Scientist: The target is a bacterial 4-oxalocrotonate tautomerase-like domain-containing protein.

Target sequence: MPHIVVYSPRLPREKKVACVAALTNAFEESTGLDANLLTIHIEEHSYDNIGVGGKLLTDAYPEIAEREKQFQETDQ

Starting minibinder: SWSPDFLRKIARLARAILRALPRVLGPPGVRVEVEFDDDDDDDDDDDDGDRRLRLVLPLPFIPDAPPRAVVEAAGSDAAREFERAFRRLQ

Backbone model:
């Protein structure tokens, strides 16, 4: 049973929709298998849960810290 | 074991994802893992017991870095055949 996991930061909904469509199309065209066999998980991680180069992204980049704050306000 | 024809399809899938996904997601990058399960739980080789093929695609793709395919159940031949097929597509 095929499945895809996308490990990503927080994404707006429209990008998640486009991501699922692009992955499904690539899967069908490349393998010839039915899209109904495919499950896709978008595993979003908040920016304060991702580390690169020894730092959390929110500690390294102020614009990312502000973006994460905006996402968390929307989650309420 | 995974057939050469199937591994060529997986190489085409890898290329298709690497070409399409950056256009829709942009930065920062993502990591895509594609997994195919074989239900054959044959007990004759525990190292290959799960018969999983896992394709790992860090995005953005680094052109000088080889693609990484994690083929935990099939051993080295599947990874080598995938790499051959993927390199051919480049």
């Amino acid at each position: 049973m095929p499945h895809i996991v996308v490990y990503s930061p927080r994404l707006p909904r429209e990008k998640k929709v486009a991501c699922v469509a692009a992955l499904t199309n690539a899967f069908e065209e490349s393998t010839g298998l039915d899209a109904n066999l495919l499950t896709i998980h978008i595993e979003e991680h908040s920016y304060d849960n991702i580390g690169v180069g020894g730092k959390l992204l929110t500690d390294a980049y102020p614009e990312i810290a502000e973006r994460e704050k905006q996402f968390q306000e929307t989650d309420q | 074991s995974w057939s050469p024809d199937f591994l060529r399809k997986i190489a085409r899938l890898a290329r298709a994802i690497l070409r399409a996904l950056p256009r829709v997601l942009g930065p920062p990058g993502v990591r895509v893992e594609v997994e195919f399960d074989d239900d054959d739980d044959d007990d004759d080789d525990d190292d290959d017991g799960d018969r999983r093929l896992r394709l790992v695609l860090p995005l953005p793709f680094i052109p000088d870095a080889p693609p990484r395919a994690v083929v935990e159940a099939a051993g080295s031949d599947a990874a080598r055949e995938f790499e051959r097929a993927f390199r051919r597509l480049q």

Colleague: Every structure and outcome here is computed, and none rests on measured binding.

Scientist: The first step is R12H with L21H, in the binder's first helix. R12 hydrogen-bonds to target S30 through a backbone contact, and L21 rests against target C19 and L23. Tell me plainly whether this helps or harms binding.

Colleague: Harms it badly, in the prediction. H12 keeps the hydrogen bond, but H21 has no stable contact, and binder L25 loses target K15. A polar ring probably suits that greasy patch poorly. The starting design remains the current lead.

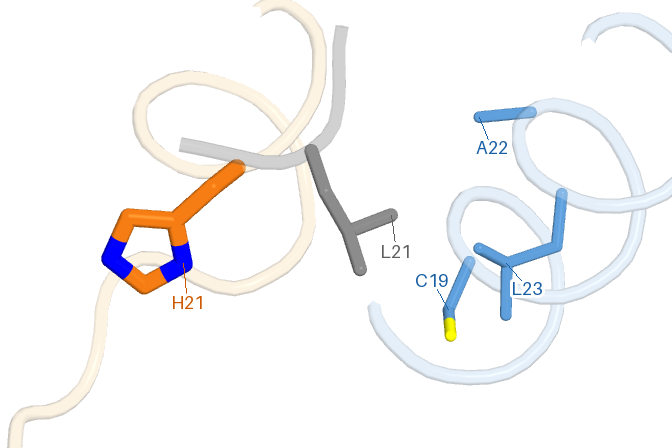
L21H beside target C19, A22 and L23, with the old side chain gray, the new one orange and target residues blue. The close-ups each come from a single predicted structure, whose polar contacts are dashed; only those that persist from model to model count as bonds in the text.

Scientist: Binder L13 lies against target A26, F27 and S30. E33, in the binder's first strand, pairs backbones with target V5 and touches Y7. Would L13V with E33D tighten or loosen the grip?

Colleague: Loosen it greatly, by prediction. V13 reaches only S30, while D33 keeps its contacts. Valine may be too short to cover the target's helix, though either mutation could be costly.

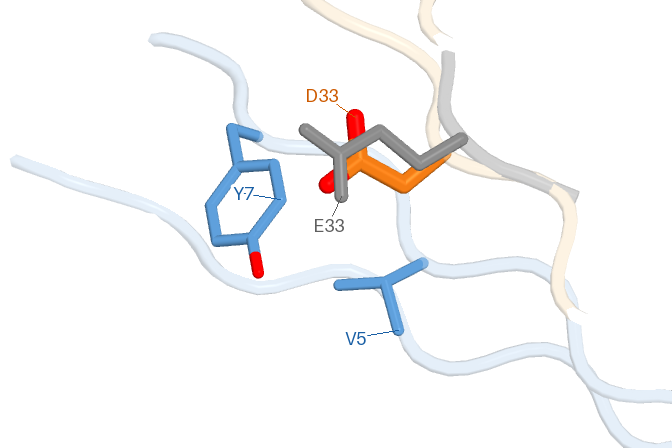
E33D with target V5 and Y7.

Scientist: I only have budget for variants that improve binding. Do R12Y and R31T qualify? Binder R12 bonds to target S30, and binder R31 pairs backbones with target Y7 and leans on it.

Colleague: They don't; predicted binding is flat. Y12 only grazes S30, and T31 in the binder keeps both interactions with Y7. Neither arginine seems essential.

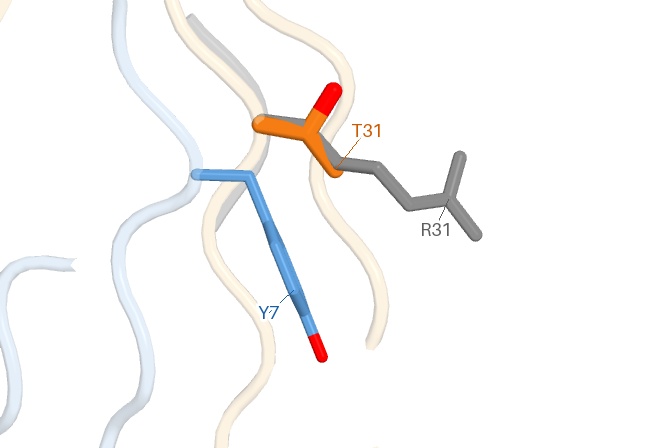
R31T with target Y7.

Scientist: Could you help me understand how R31E with V32Y affects recognition? Binder R31 lies along target Y7, and V32 nestles against target V6.

Colleague: Predicted recognition suffers severely. E31 keeps the backbone pairing but no longer leans on Y7, and Y32 merely brushes V5 and V6. Tyrosine may be too bulky for the valine's place, and the charge reversal could contribute.

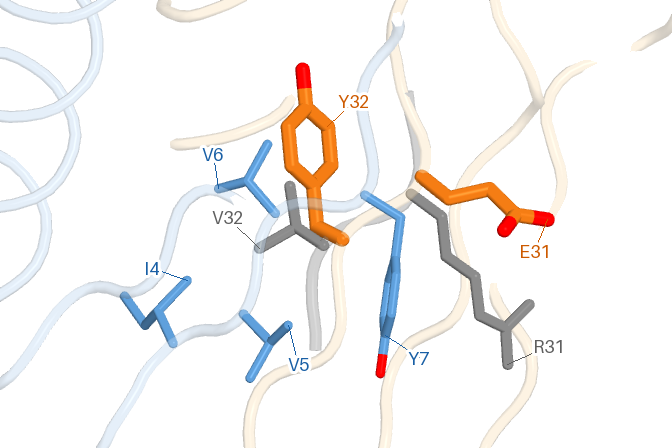
R31E and V32Y with target I4, V5, V6 and Y7.

Scientist: Should K9I with E33D go into the affinity-maturation round? The binder's helical K9 touches target T31, and E33 meets target V5 and Y7.

Colleague: No; the pair is predicted to undermine binding badly. Both new residues keep those contacts, but the pose shifts and binder E35 loses its side-chain hold on target H3. E33D has now appeared in two poor variants, which makes it suspect.

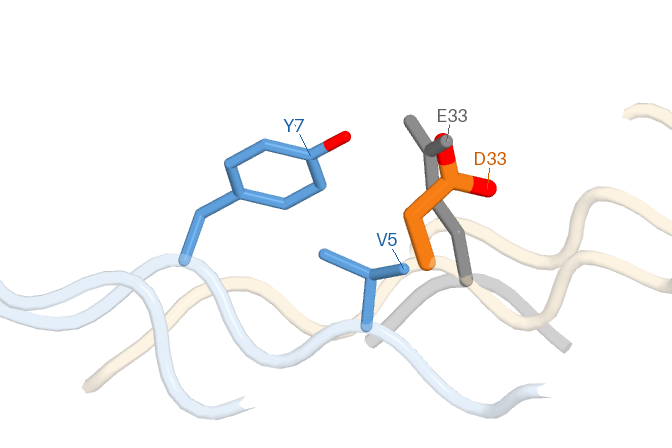
E33D beside target V5 and Y7.

Scientist: Next is P28V with E35D. Binder P28, in a loop, touches target P9. E35 holds target H3 by both backbone and side chain. Does this help or harm?

Colleague: It helps, the prediction says, and becomes the current lead. V28 still touches P9, while D35 keeps only the backbone pairing. The contacts don't explain the gain, and neither mutation can claim it alone.

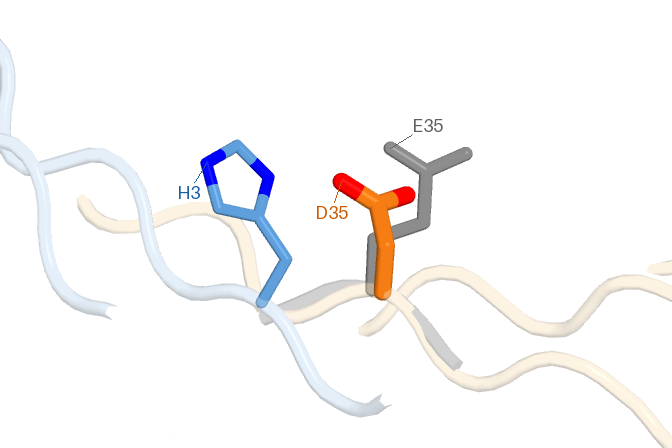
E35D with target H3.

Scientist: On that new lead, helical A20 skims target A22, and strand residue V34 sits against target I4. Would A20W with V34Q tighten or loosen the grip?

Colleague: Loosen it sharply, as modelled; the binder finds no reliable placement. Glutamine puts a polar amide against a hydrophobic partner, which could be the trouble, though tryptophan also adds much bulk.

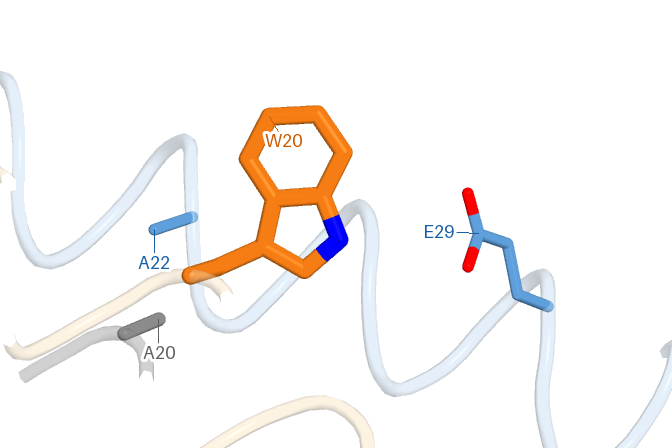
A20W with target A22 and E29.

Scientist: Do K9R and R12A earn a place in my budget? Binder K9 touches target T31, and R12 now only grazes target S30.

Colleague: They don't; computed binding stays about level. R9 keeps the contact and adds a hydrogen bond to the backbone of target T31, while A12 still grazes S30. A long side chain at 12 appears dispensable.

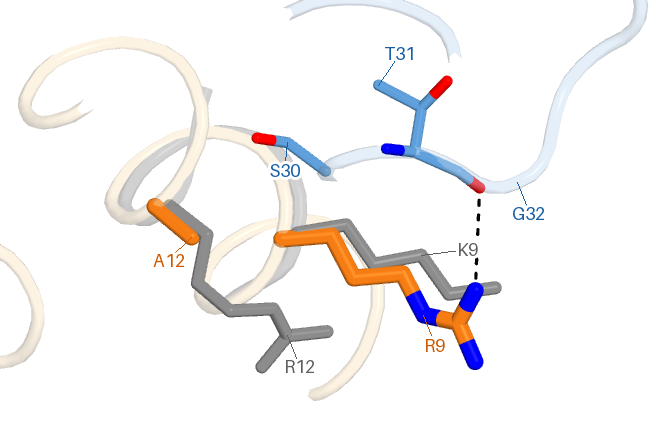
K9R and R12A with target S30, T31 and G32.

Scientist: What does L25F with E33D do to recognition? Binder L25, at the helix's end, touches target L11 and hydrogen-bonds with K15. E33 still meets target V5 and Y7.

Colleague: Recognition suffers in the prediction. F25 keeps those contacts and adds target C19, and D33 keeps its own, so the contacts don't account for the drop. E33D is again the common thread, though never tested alone.

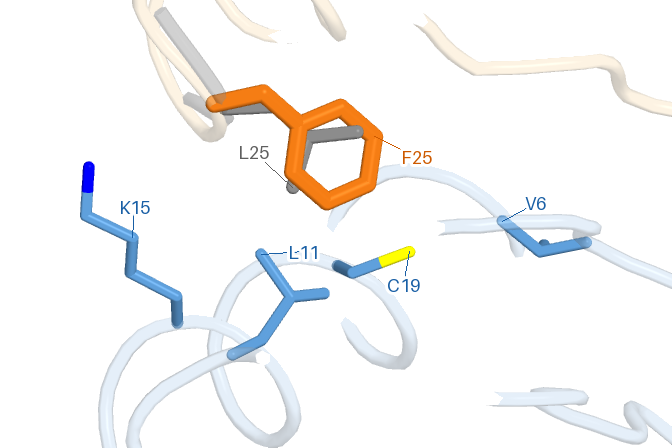
L25F with target V6, L11, K15 and C19.

Scientist: Should R12P with D35E go forward for maturation? Binder R12 skims target S30, and D35 pairs backbones with target H3.

Colleague: No; predicted binding falls steeply. Those contacts persist, but binder F36 loses target F27. Proline lacks the backbone hydrogen a helix needs and may distort it. Restoring glutamate at 35 may also undo part of the earlier gain.

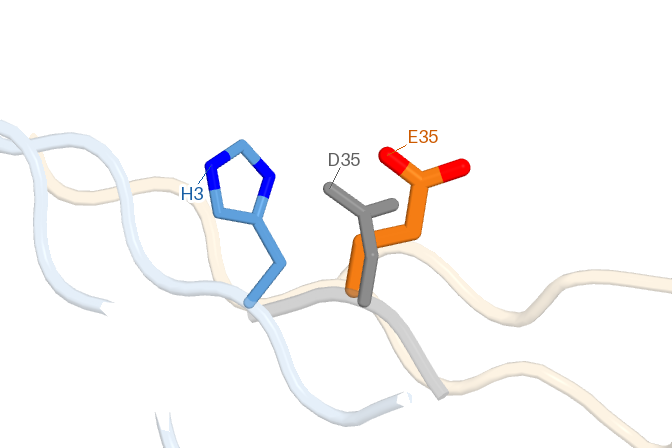
D35E with target H3.

Scientist: Now E33P with F61Y. Binder E33 pairs with target V5 and touches Y7, while binder F61, in a later loop, lies against target Y61 and I64. Help or harm?

Colleague: Serious harm is predicted, with no trustworthy arrangement for the complex. Proline cannot donate a backbone hydrogen bond, so it plausibly breaks the strand pairing. The tyrosine's share is unknown.

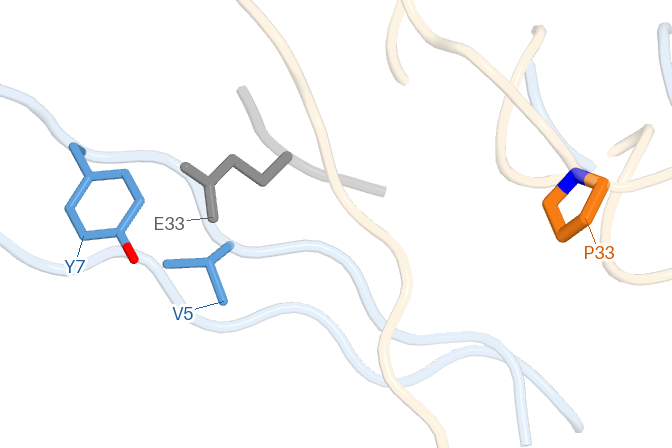
E33P overlaid on the earlier design's pose, with target V5 and Y7.

Scientist: Would L13R with A16H tighten or loosen the grip? Binder L13 covers target A26, F27 and S30, and A16, a helical turn away, touches A26.

Colleague: Loosen it drastically, by prediction, leaving the binder's position uncertain. Arginine brings charge into a largely nonpolar contact. Together with the L13V variant, that suggests leucine matters here, although histidine may share the blame.

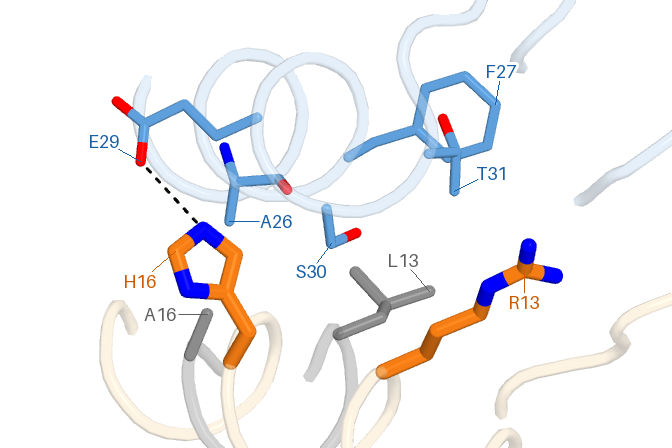
L13R and A16H with target A26, F27, E29, S30 and T31.

Scientist: Do A16R and E33Q qualify as an improvement? Binder A16 touches target A26, and E33 meets target V5 and Y7.

Colleague: They don't; modelled binding is about unchanged. R16 keeps A26 and forms a salt bridge with target E29, though binder L13 loses its hydrogen bond to S30. Q33 preserves glutamate's contacts, so negative charge at 33 seems unnecessary.

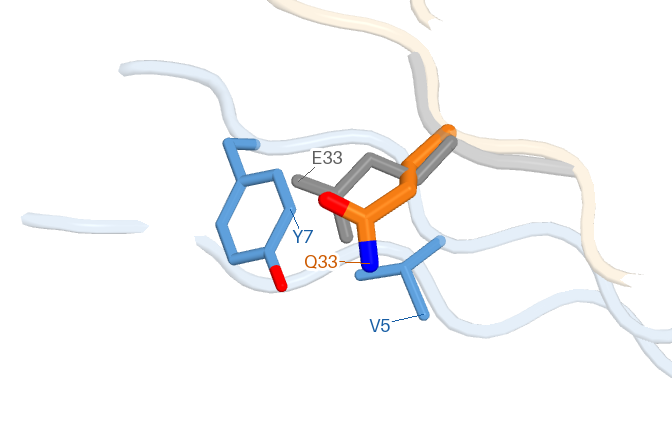
E33Q with target V5 and Y7.

Scientist: How does A20W with I62Y affect recognition? Binder A20 skims target A22, and loop residue I62 just reaches target Y61.

Colleague: Predicted recognition looks essentially the same. Y62 settles against target Y61, while W20 makes no lasting contact. Since tryptophan is tolerated here, V34Q becomes the likelier cause of the earlier drop.

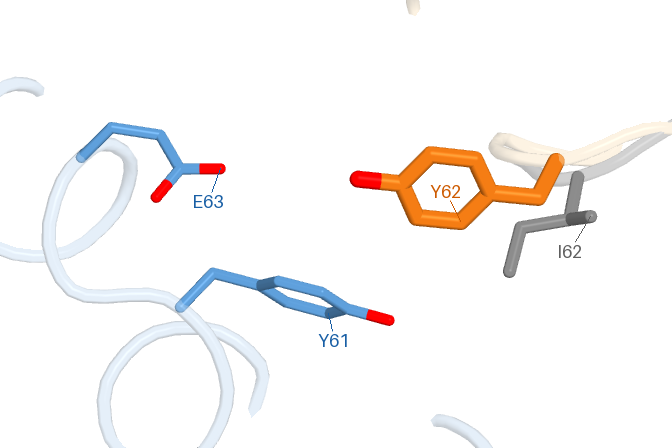
I62Y with target Y61 and E63.

Scientist: Should A20V with F61R enter the maturation round? Binder A20 is near target A22, and binder F61 rests on target Y61 and I64.

Colleague: Optional; predicted binding seems unaffected. V20 makes closer contact with A22, R61 lets go of the target, and binder D37 pairs backbones with target M1. Either the phenylalanine contributes little or the gains offset its loss.

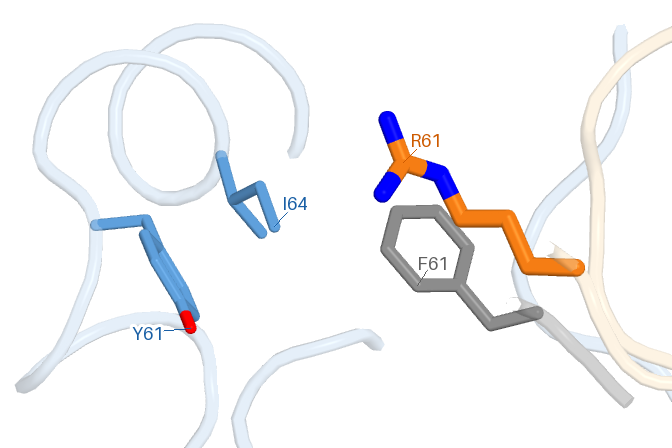
F61R with target Y61 and I64.

Scientist: Take K9S with R31S. Binder K9 touches target T31, and binder R31 lies along target Y7. Plainly, does that help or harm?

Colleague: It harms predicted binding, so the current lead stands. S9 hardly reaches target S30 or T31, while S31 keeps its Y7 interactions. Lost reach at 9 is a plausible cause, though serine also favors strands less than the threonine tolerated at 31.

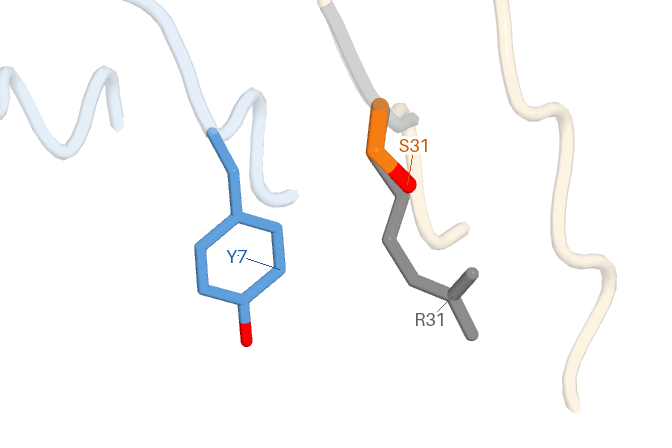
R31S with target Y7.

Scientist: Binder L21 now contacts target L23, and E33 meets target V5 and Y7. Would L21A with E33R tighten or loosen the grip?

Colleague: Loosen it considerably, as computed. R33 adds contact with V5 and a hydrogen bond to Y7, but A21 has no stable partner and binder V32 loses target V6. As with histidine at 21, losing leucine's hydrophobic contact is the likely cost.

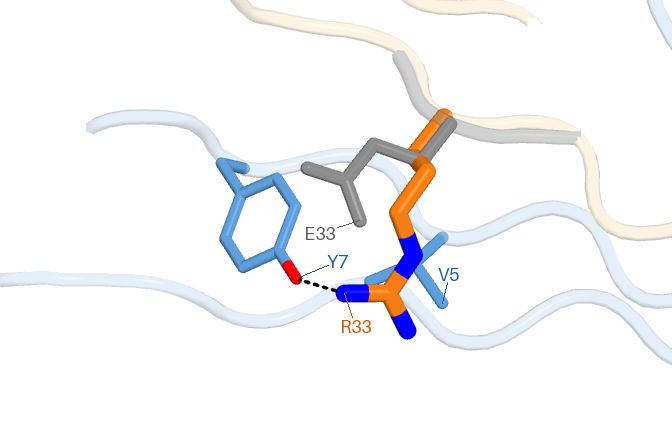
E33R with target V5 and Y7.

Scientist: Do V28G and G29P qualify for the budget? In the binder's loop between helix and strand, V28 touches target P9, and G29 grazes target Y7, S8 and P9.

Colleague: They qualify; predicted binding goes up, and this becomes the current lead. G28 keeps little contact with P9, but P29 reaches target I50 and L57, and binder F61 gains target V52. Glycine's flexibility may let the loop present proline's ring to that hydrophobic patch, though the two mutations can't be separated.

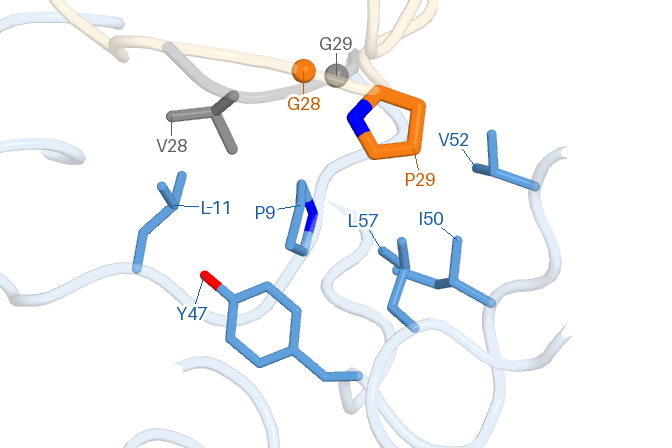
G29P and V28G with target P9, L11, Y47, I50, V52 and L57.

Scientist: From that lead, what do K9N and V32T do to recognition? Binder K9 touches target T31, and V32 sits against target V6.

Colleague: Recognition suffers, according to the prediction. N9 touches target S30 instead, and the binder's T32 only brushes I4, V5 and V6. Threonine is shaped like valine, but its hydroxyl probably suits this nonpolar surface less. The shorter residue at 9 may cost something too.

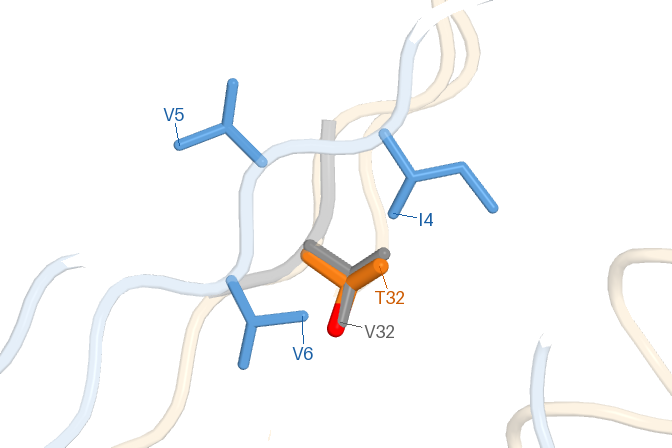
V32T with target I4, V5 and V6.

Scientist: Which design comes out best overall?

Colleague: The current lead, carrying P28G, G29P and E35D relative to the start. It is predicted to bind far better than the starting design, with a confidently modelled interface.

Final sequence: SWSPDFLRKIARLARAILRALPRVLGPGPVRVEVDFDDDDDDDDDDDDGDRRLRLVLPLPFIPDAPPRAVVEAAGSDAAREFERAFRRLQ

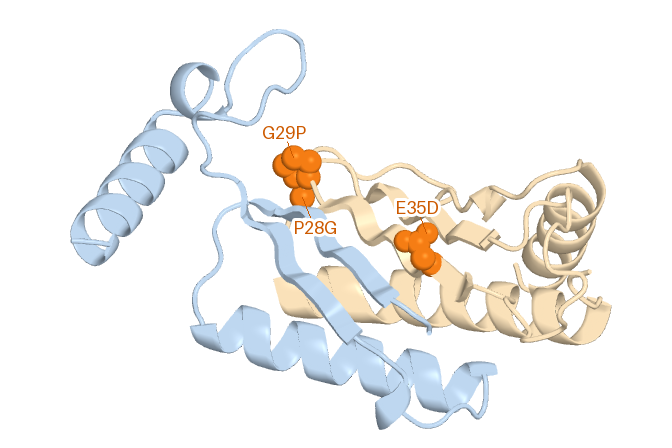
The whole final complex, with the target pale blue, the binder pale orange and side chains that differ from the start as orange spheres.

Scientist: So what does this target want from a binder?

Colleague: The predictions favor a strand that pairs with the target's own, with binder positions 31, 33 and 35 bonding to the backbones of target Y7, V5 and H3. Between them, valines at 32 and 34 meet target V6 and I4, and F36 covers target P2 and F27. Glutamate or glutamine suits 33, and the best design has aspartate at 35.

They also favor a helix with a hydrophobic face: L13 against target A26, I17 and L21 against L23, and L21, V24 and L25 around C19. Position 9 seems to prefer a long lysine or arginine beside target T31. In the loop, glycine at 28 with proline at 29 brings target I50 and L57 into the interface.

Positions 12 and 20 look fairly permissive, and extra contacts at 16 or 62 bring no clear predicted gain. Avoid shrinking or adding polarity to L13 and L21, polar or bulky replacements for the strand's valines, aspartate at 33, and proline at 12 or 33. Every mutation came paired with another, so these preferences for single positions remain inferences.